Side-chain swaps in a minibinder against a TF-B3 domain protein

The starting design is a 64-residue minibinder that sits against a group of strands and nearby loops on its target, a TF-B3 domain-containing protein from Crotalaria pallida. All structures and effects of sequence changes described here are computed, not measured.

The target sequence: MLGHNCSIDQIVQMANETVFNLPVVDTLEIVNIANKQEYQVPAAFIQNYHNQLGVYWTIHCLDGSVFKFYYLESRGRSNWGRIMFGWKDFQASLRIADGQTVTFKYLGMSRFRVDLPAPVMEEEEEKN

The starting design: EEIEMLYPDVEINNGDYTAILSVSEPDADGFVTVTMTFSNEPDEPSSRMTPETAADMKAAARAQ

In silico complex, binder last:
């Protein structure tokens, strides 16, 4: 049933999908870079969804946290845009490492879900 | 030079560059354009939005 090398990650993924219960339209991958505050969104994603992408993106996490990204289009390029604000709080809360790829499941209308589990149980383990 | 940091609305400093978040006058439909201008690159990301949304973005920029 469960028990393959990736089973724990699969269980967390399935629980996240169950909690949100929204169909996934597509995925977006962005690599976290230390000390980088704004991120270009891949042009192909923008090309596909530009009519749905507003200036506020909502990011739903497995633990129920919600983060907001602020998105601006790159001037002079019709398929380019940047996440300008919000990544710092998101990265810190999920303890995303330098060089770590974050996969966002796009839910339509500037709504996203994150597959990454929240950091778990470190403080409770210390209390044992 | 004293004018190297422009203050149209919100100034942002992150250690590597400075940036200015600015908001245009409303257009005929009542929308404004928010633009980010960087000290270290020519790209000026921008988006058209309501004045209410622009105010929320300025608040987020100040919280950086």
């Amino acid at each position: 049933m469960l028990g393959h090398n990736c089973s724990i990650d699969q269980i967390v993924q399935m629980a996240n999908e169950t909690v949100f219960n929204l169909p996934v339209v597509d995925t977006l991958e962005i690599v976290n870079i230390a000390n980088k505050q704004e991120y270009q969104v891949p042009a192909a994603f923008i090309q596909n969804y530009h009519n749905q992408l507003g200036v506020y993106w909502t990011i739903h996490c497995l633990d129920g946290s919600v983060f907001k990204f602020y998105y601006l289009e790159s001037r002079g390029r019709s398929n380019w845009g940047r996440i300008m604000f919000g990544w710092k709080d998101f990265q810190a809360s999920l303890r995303i490492a330098d060089g770590q790829t974050v996969t966002f499941k796009y839910l339509g209308m500037s709504r996203f879900r994150v597959d990454l589990p929240a950091p778990v149980m470190e403080e409770e383990e210390e209390k044992n | 030079e004293e004018i190297e940091m422009l203050y149209p609305d919100v100034e942002i400093n992150n250690g590597d560059y400075t940036a200015i978040l600015s908001v245009s006058e409303p257009d005929a439909d009542g929308f404004v354009t928010v633009t980010m201008t960087f000290s270290n690159e020519p790209d000026e990301p921008s988006s058209r939005m309501t004045p209410e949304t622009a105010a929320d973005m300025k608040a987020a920029a100040r919280a950086q």

The binder's fourth strand runs beside a target strand, with a backbone hydrogen bond between binder Ser46 and target Glu73. Binder Ile12, Leu21, Val34, Met36 and Phe38 cover a hydrophobic patch formed by the target's Leu72, Met84 and Phe85, while the binder's helix lies over target Tyr70, Leu72 and Phe85. Nearby, binder Glu41 forms a salt bridge with target Arg82. Each variant is made from the best design so far and compared with it.

The first swap is Met57Ala, in the binder's helix, where the methionine rests against the target's Tyr70, Leu72 and Phe85. Given this swap, the model expects greatly diminished binding. It finds no reliable docking arrangement, so there are no new contacts to read. Alanine's lone methyl group probably leaves a gap where the longer side chain filled a hydrophobic hollow.

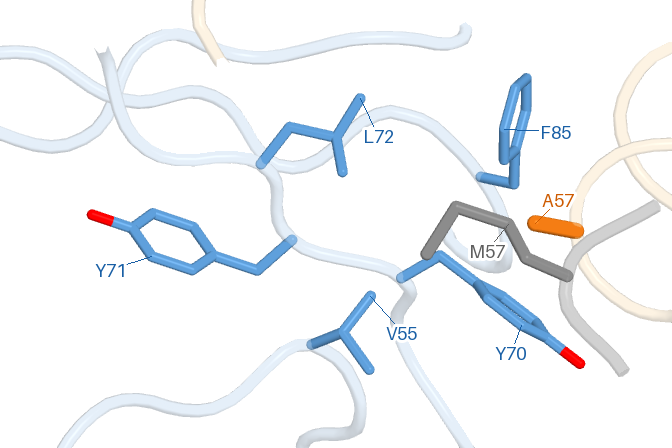
Met57Ala near target Val55, Tyr70, Leu72 and Phe85, with the old side chain in gray, the new one in orange and target residues in blue. Each close-up shows one of several predicted models, with close polar atoms joined by dashes; the text follows the consensus of the predictions, so the two can differ.

Asp16Ser changes a binder loop residue that has no lasting contact with the target. It likely makes the binder far looser, and the model cannot place the variant with confidence. The contacts do not explain this. Aspartate often stabilizes turns, so an effect on the binder's own loop is possible.

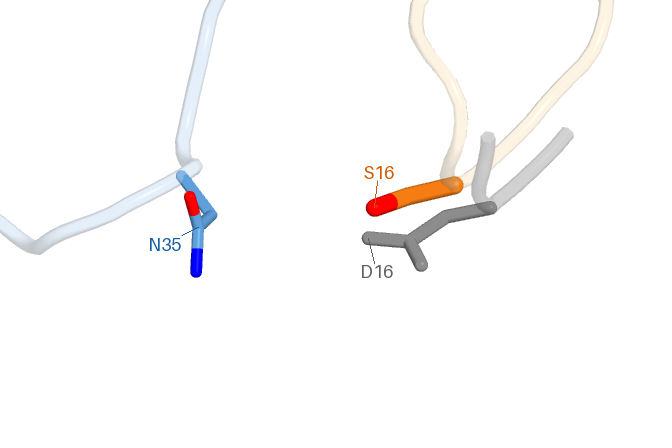
Asp16Ser near target Asn35, overlaid on the earlier design's pose.

Met57Glu puts an acid in place of the methionine that touches target Tyr70, Leu72 and Phe85. This variant is predicted to associate much less readily, with no dependable pose. Glutamate has nearly the reach of methionine, but burying its charge among hydrophobic groups means shedding water, which is probably too costly.

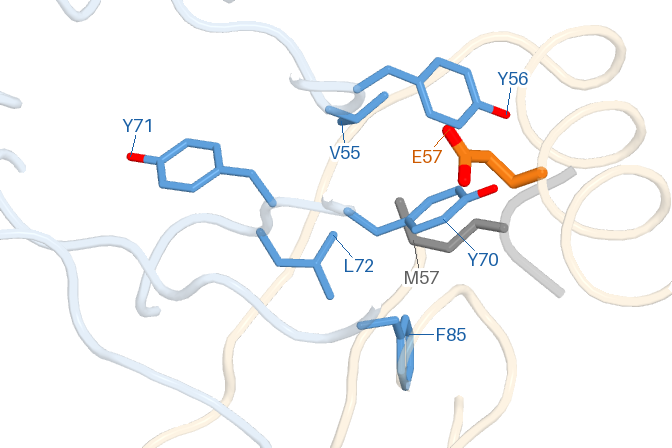
Met57Glu near target Val55, Tyr56, Tyr70, Leu72 and Phe85, overlaid on the earlier design's pose.

Ser47Ile alters a residue in the binder's fourth strand that hydrogen-bonds to the backbone of target Glu73. Should it be adopted, the target is expected to be held far more weakly. The binder's position becomes uncertain. Isoleucine has no hydroxyl to offer, and its branched bulk may crowd the meeting of the strands.

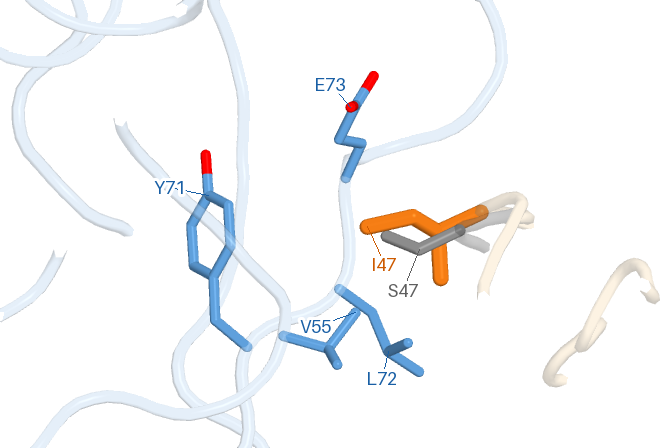
Ser47Ile near target Val55, Tyr71, Leu72 and Glu73, overlaid on the earlier design's pose.

Leu6Ile, in a binder loop, comes together with Ala55Glu, in the helix. Neither old residue keeps in contact with the target. Given the pair, the model expects essentially unaltered binding. The new side chains also stay clear of the target, which probably explains the indifference, and neither swap is kept.

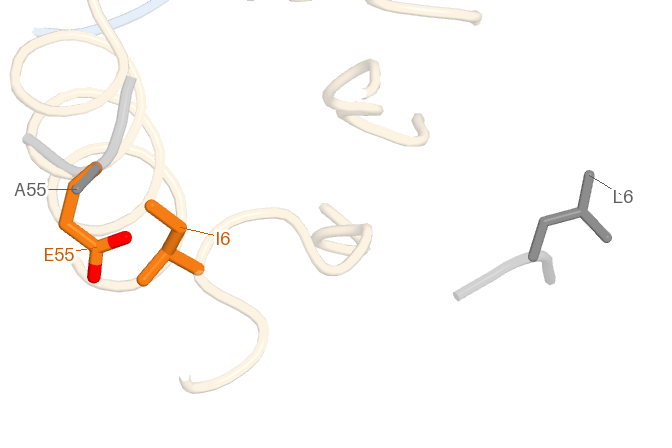
Leu6Ile and Ala55Glu, with no target residue close enough to be drawn.

Pro45Thr changes the binder's fourth strand where the proline ring leans on target Leu72 and Arg82. The swap likely makes the binder looser, and no convincing pose emerges. Threonine may fit less well because it brings a hydroxyl to a partly hydrophobic site and lacks proline's restraint on the backbone.

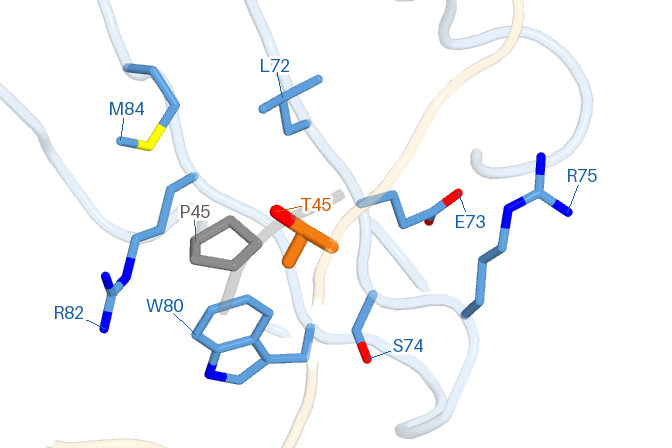
Pro45Thr near target Leu72, Ser74, Trp80, Arg82 and Met84.

Ser46Ala removes the hydroxyl from the binder residue whose backbone pairs with target Glu73. The predicted association is much poorer, and the model no longer settles on a placement. Alanine can make the same backbone bond, so that contact alone does not account for the loss. The hydroxyl may help organize this polar edge.

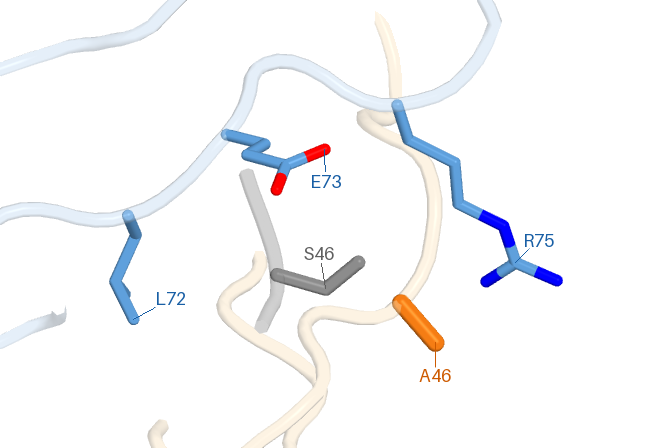
Ser46Ala near target Leu72, Glu73 and Arg75, overlaid on the earlier design's pose.

Asp43Phe replaces a binder loop residue that hydrogen-bonds to target Ser74. Should it be adopted, the model expects the target to be held more weakly. The docking is again unreliable. A phenyl ring cannot replace that bond, and an acid probably suits this arginine-rich part of the target better. The starting design remains the best design so far.

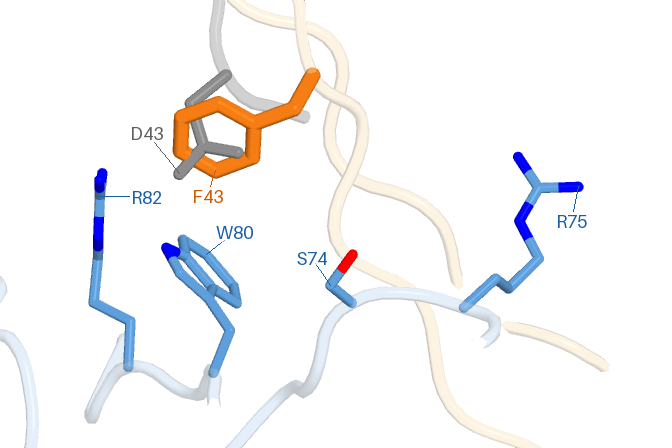
Asp43Phe near target Ser74, Arg75, Trp80 and Arg82.

Glu44Asn and Thr53Glu are made together. The binder's loop glutamate only grazes target Glu73 and Arg75, and its helix threonine just brushes target Val55. Given both swaps, the model expects improved binding, and both are carried forward. Asn44 makes only glancing contact with target Trp80, but Glu53 lies against target Val55 and Tyr56, and binder Asp56 gains a salt bridge to target Lys68. The longer side chain at 53 may seat the helix better, though this variant cannot separate the swaps.

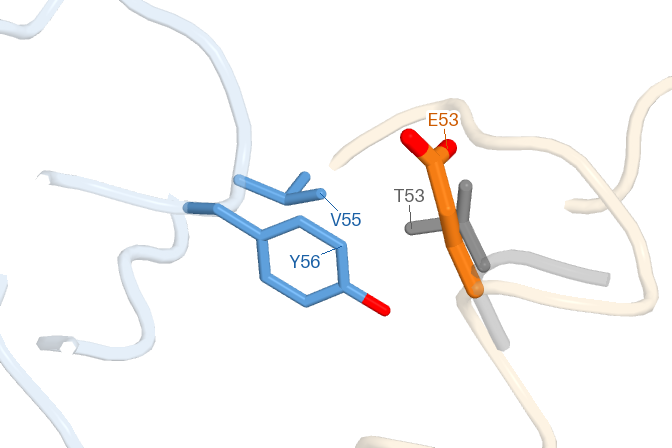
Thr53Glu near target Val55 and Tyr56.

Pro45Arg replaces a binder proline that now touches target Leu72 and Trp80. It likely makes the binder far looser, with no trustworthy pose. The long, flexible side chain would bring a positive charge close to target Arg82 and to hydrophobic surface, a plausible source of trouble.

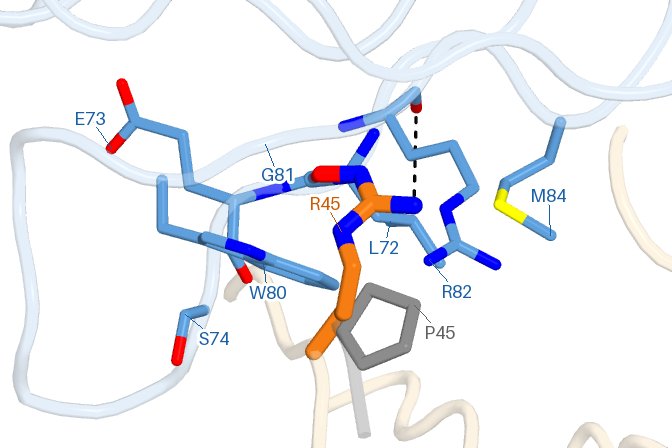
Pro45Arg near target Leu72, Trp80, Arg82 and Met84.

Pro45Phe puts an aromatic ring in place of that same proline beside target Leu72 and Trp80. The variant is predicted to associate more readily and becomes the best design so far. Phe45 spreads across target Leu72, Glu73, Ser74, Trp80, Gly81, Arg82 and Met84, suggesting that a flat, rigid ring fills this site well. Binder Asp56 also gains a hydrogen bond and packing with target Tyr70, although binder Ser47 loses its contacts with target Leu72 and Glu73.

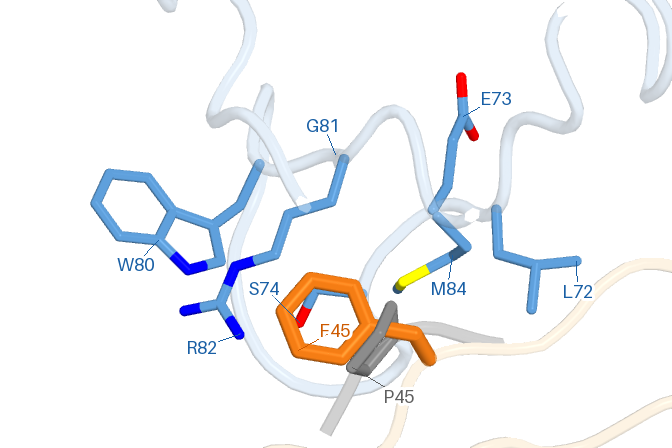
Pro45Phe near target Leu72, Glu73, Ser74, Trp80, Gly81, Arg82 and Met84.

Ala61Phe enlarges a binder helix residue that sits against target Phe85. Should it be adopted, the predicted hold on the target is far weaker. The new ring still touches Phe85, but binder Ile12 no longer does. Added contacts elsewhere, including a salt bridge from binder Glu41 to target Arg77, do not compensate. The ring probably crowds a spot that was already well filled.

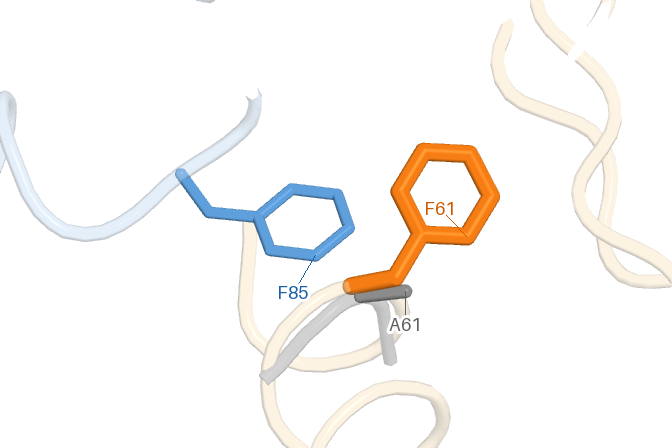
Ala61Phe beside target Phe85.

Phe45Met exchanges the binder ring spanning target Leu72, Trp80, Arg82, Met84 and their neighbors for a flexible hydrophobic chain. Given this swap, the model expects sharply diminished binding. Methionine keeps much of the footprint but misses target Trp80 and Met84, and binder Phe38 loses touch with target Glu38. Hydrophobicity alone seems insufficient here; shape and rigidity may matter too.

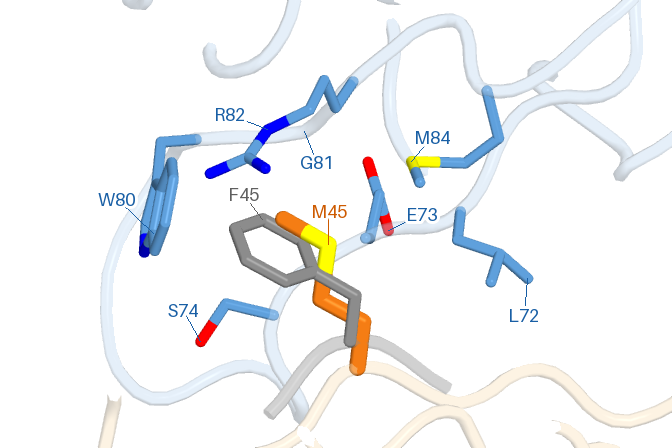
Phe45Met near target Leu72, Trp80, Arg82 and Met84.

Met57Phe returns to the binder's helix methionine over target Tyr70, Leu72 and Phe85. It likely makes the binder tighter, and it is carried forward. The ring keeps target Tyr70 and Leu72 and trades Phe85 for Val55 and Tyr56. Binder Val34 regains contact with target Leu72 and Ser47 recovers its bond to target Glu73, while Phe45 slips off target Trp80. Taken with the alanine and glutamate results, this suggests a hollow that prefers a large hydrophobic side chain, particularly an aromatic one.

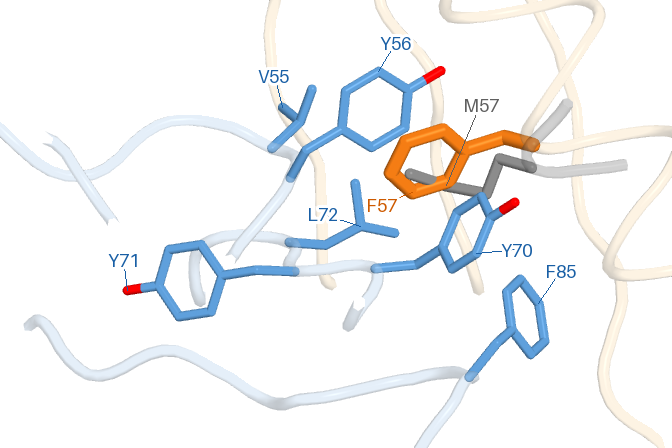
Met57Phe near target Val55, Tyr56, Tyr70, Leu72 and Phe85.

Asp56Glu is paired with Phe57Met in the binder's helix. The aspartate forms a salt bridge with target Lys68 and both packs against and hydrogen-bonds to target Tyr56 and Tyr70; the phenylalanine touches target Val55, Tyr56, Tyr70 and Leu72. The variant is predicted to associate far less readily. Glu56 keeps the salt bridge but loses the hydrogen bonds to the tyrosines, and Met57 resumes its former contacts. Undoing the aromatic swap probably costs something, and glutamate may be too long for the polar network, but its share is not isolated.

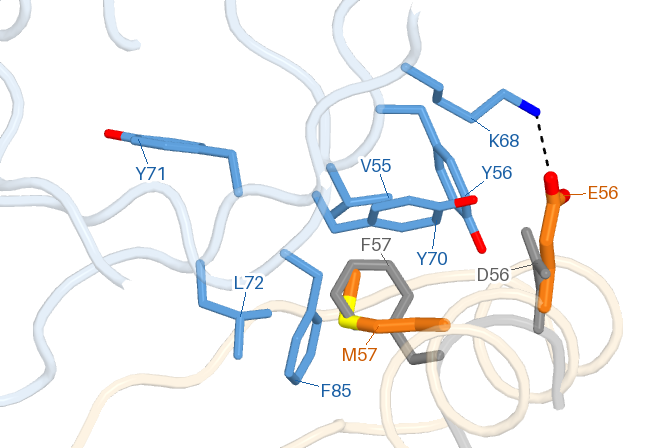
Asp56Glu and Phe57Met near target Val55, Tyr56, Lys68, Tyr70, Leu72 and Phe85.

Phe45Pro restores the original binder residue where the ring now covers target Leu72, Glu73, Ser74, Gly81, Arg82 and Met84. Should it be adopted, the target is expected to be held about equally tightly, and Phe45 stays. Proline touches only target Leu72, while binder Phe38 shifts from target Glu38 to Arg82 and binder Tyr17 loses its bond to Glu38. The smaller footprint does not explain the tie. With Phe57 present, proline's rigidity may be enough, so the benefit of Phe45 seems to depend on the rest of the design.

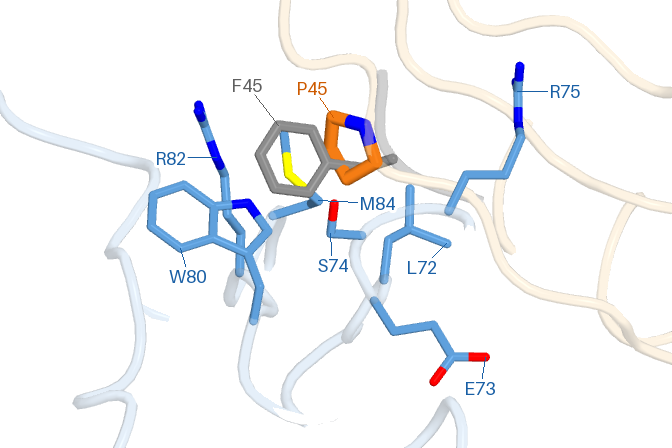
Phe45Pro near target Leu72, Ser74, Arg82 and Met84.

Glu52Asp shortens a binder helix residue with no persistent target contact. Given this swap, the model expects binding to stay much the same, and it is not kept. Aspartate preserves the charge and also stays off the target, so there is probably little for the interface to respond to.

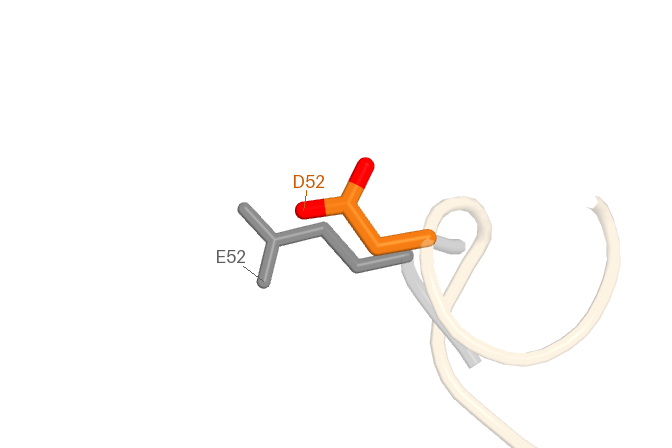
Glu52Asp, with no target residue close enough to be drawn.

Arg48Leu comes with Asp56Pro. The arginine, in the binder's fourth strand, only skims target Val55, while the helix aspartate links target Tyr56, Lys68 and Tyr70. The pair likely makes the binder looser. Leu48 makes no stable contact, Pro56 merely rests on target Tyr56, and binder Ser47 loses its bond to target Glu73. Losing the aspartate's polar bonds and putting proline in a helix are both plausible causes, though Arg48Leu may contribute.

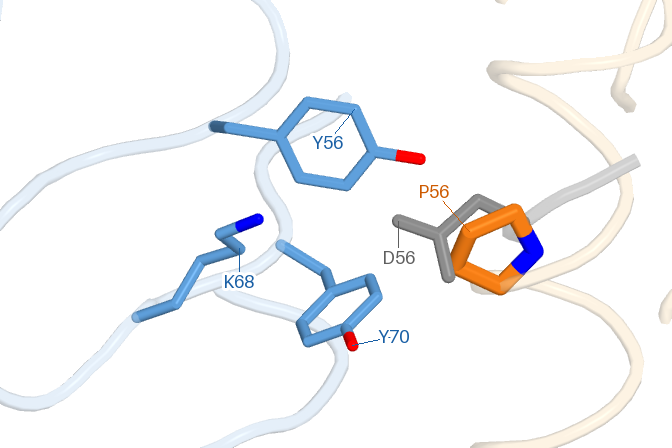
Asp56Pro near target Tyr56, Lys68 and Tyr70.

Asn44Glu restores the original residue in the binder's loop, where the asparagine now lies against target Arg75 and shares a backbone hydrogen bond with it. The variant is predicted to associate about as readily, and Asn44 stays. Glutamate keeps the backbone bond, which needs no particular side chain, and binder Phe45 regains target Trp80. This points to Thr53Glu as the likelier source of the earlier paired gain, although the surrounding design has since changed.

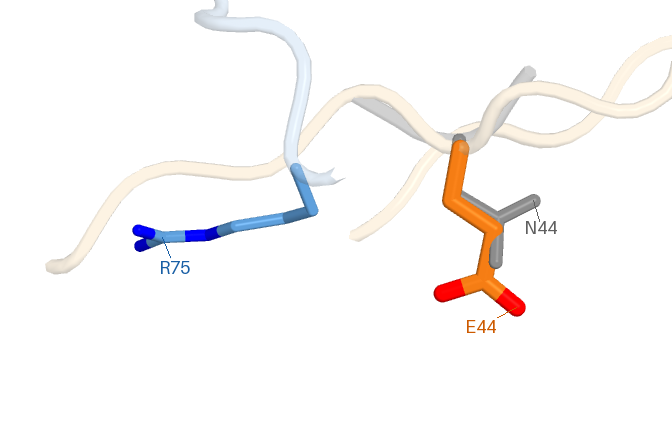
Asn44Glu beside target Arg75.

The best design overall carries Glu44Asn, Pro45Phe, Thr53Glu and Met57Phe. Its interface is modelled with confidence, and its predicted binding is far better than that of the starting design.

The final sequence: EEIEMLYPDVEINNGDYTAILSVSEPDADGFVTVTMTFSNEPDNFSSRMTPEEAADFKAAARAQ

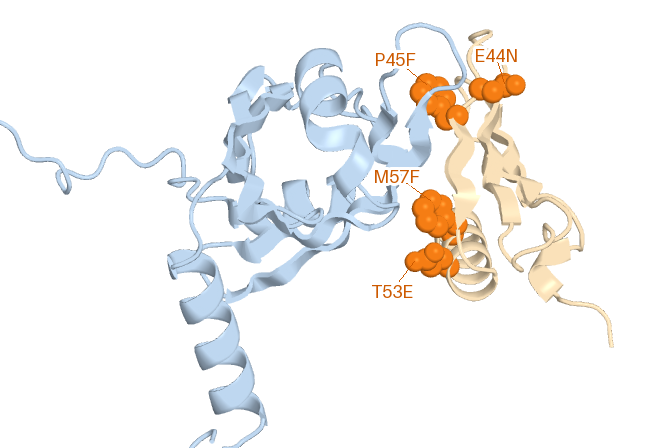
The whole final complex, with the target in pale blue, the binder in pale orange and the side chains that differ from the start as orange spheres.

For this target, the predictions favor hydrophobic cover over its Tyr70, Leu72, Met84 and Phe85, edged with well-placed polar bonds. Binder position 57 does best with phenylalanine, reaching to target Val55 and Tyr56, and poorly with a small or acidic residue. Position 45 favors a rigid ring, phenylalanine or, once Phe57 is present, proline, over threonine, methionine or arginine. Position 61 favors small alanine against target Phe85, a residue that binder Ile12, Leu21 and Met36 also cover.

Around that core, the predictions favor serines at binder positions 46 and 47 beside target Glu73, and aspartate at 43 near the target's arginines. Glu53 against target Tyr56 and Asp56 among target Tyr56, Lys68 and Tyr70 also look useful, though both were only changed alongside other swaps. Binder positions 6, 44, 52 and 55 tolerate the swaps tried, while Asp16 is best kept despite having no steady target contact. The things to avoid are charge in the hydrophobic sites, bulk where the fit is already close, and hydrophobic replacements for the polar residues at the rim.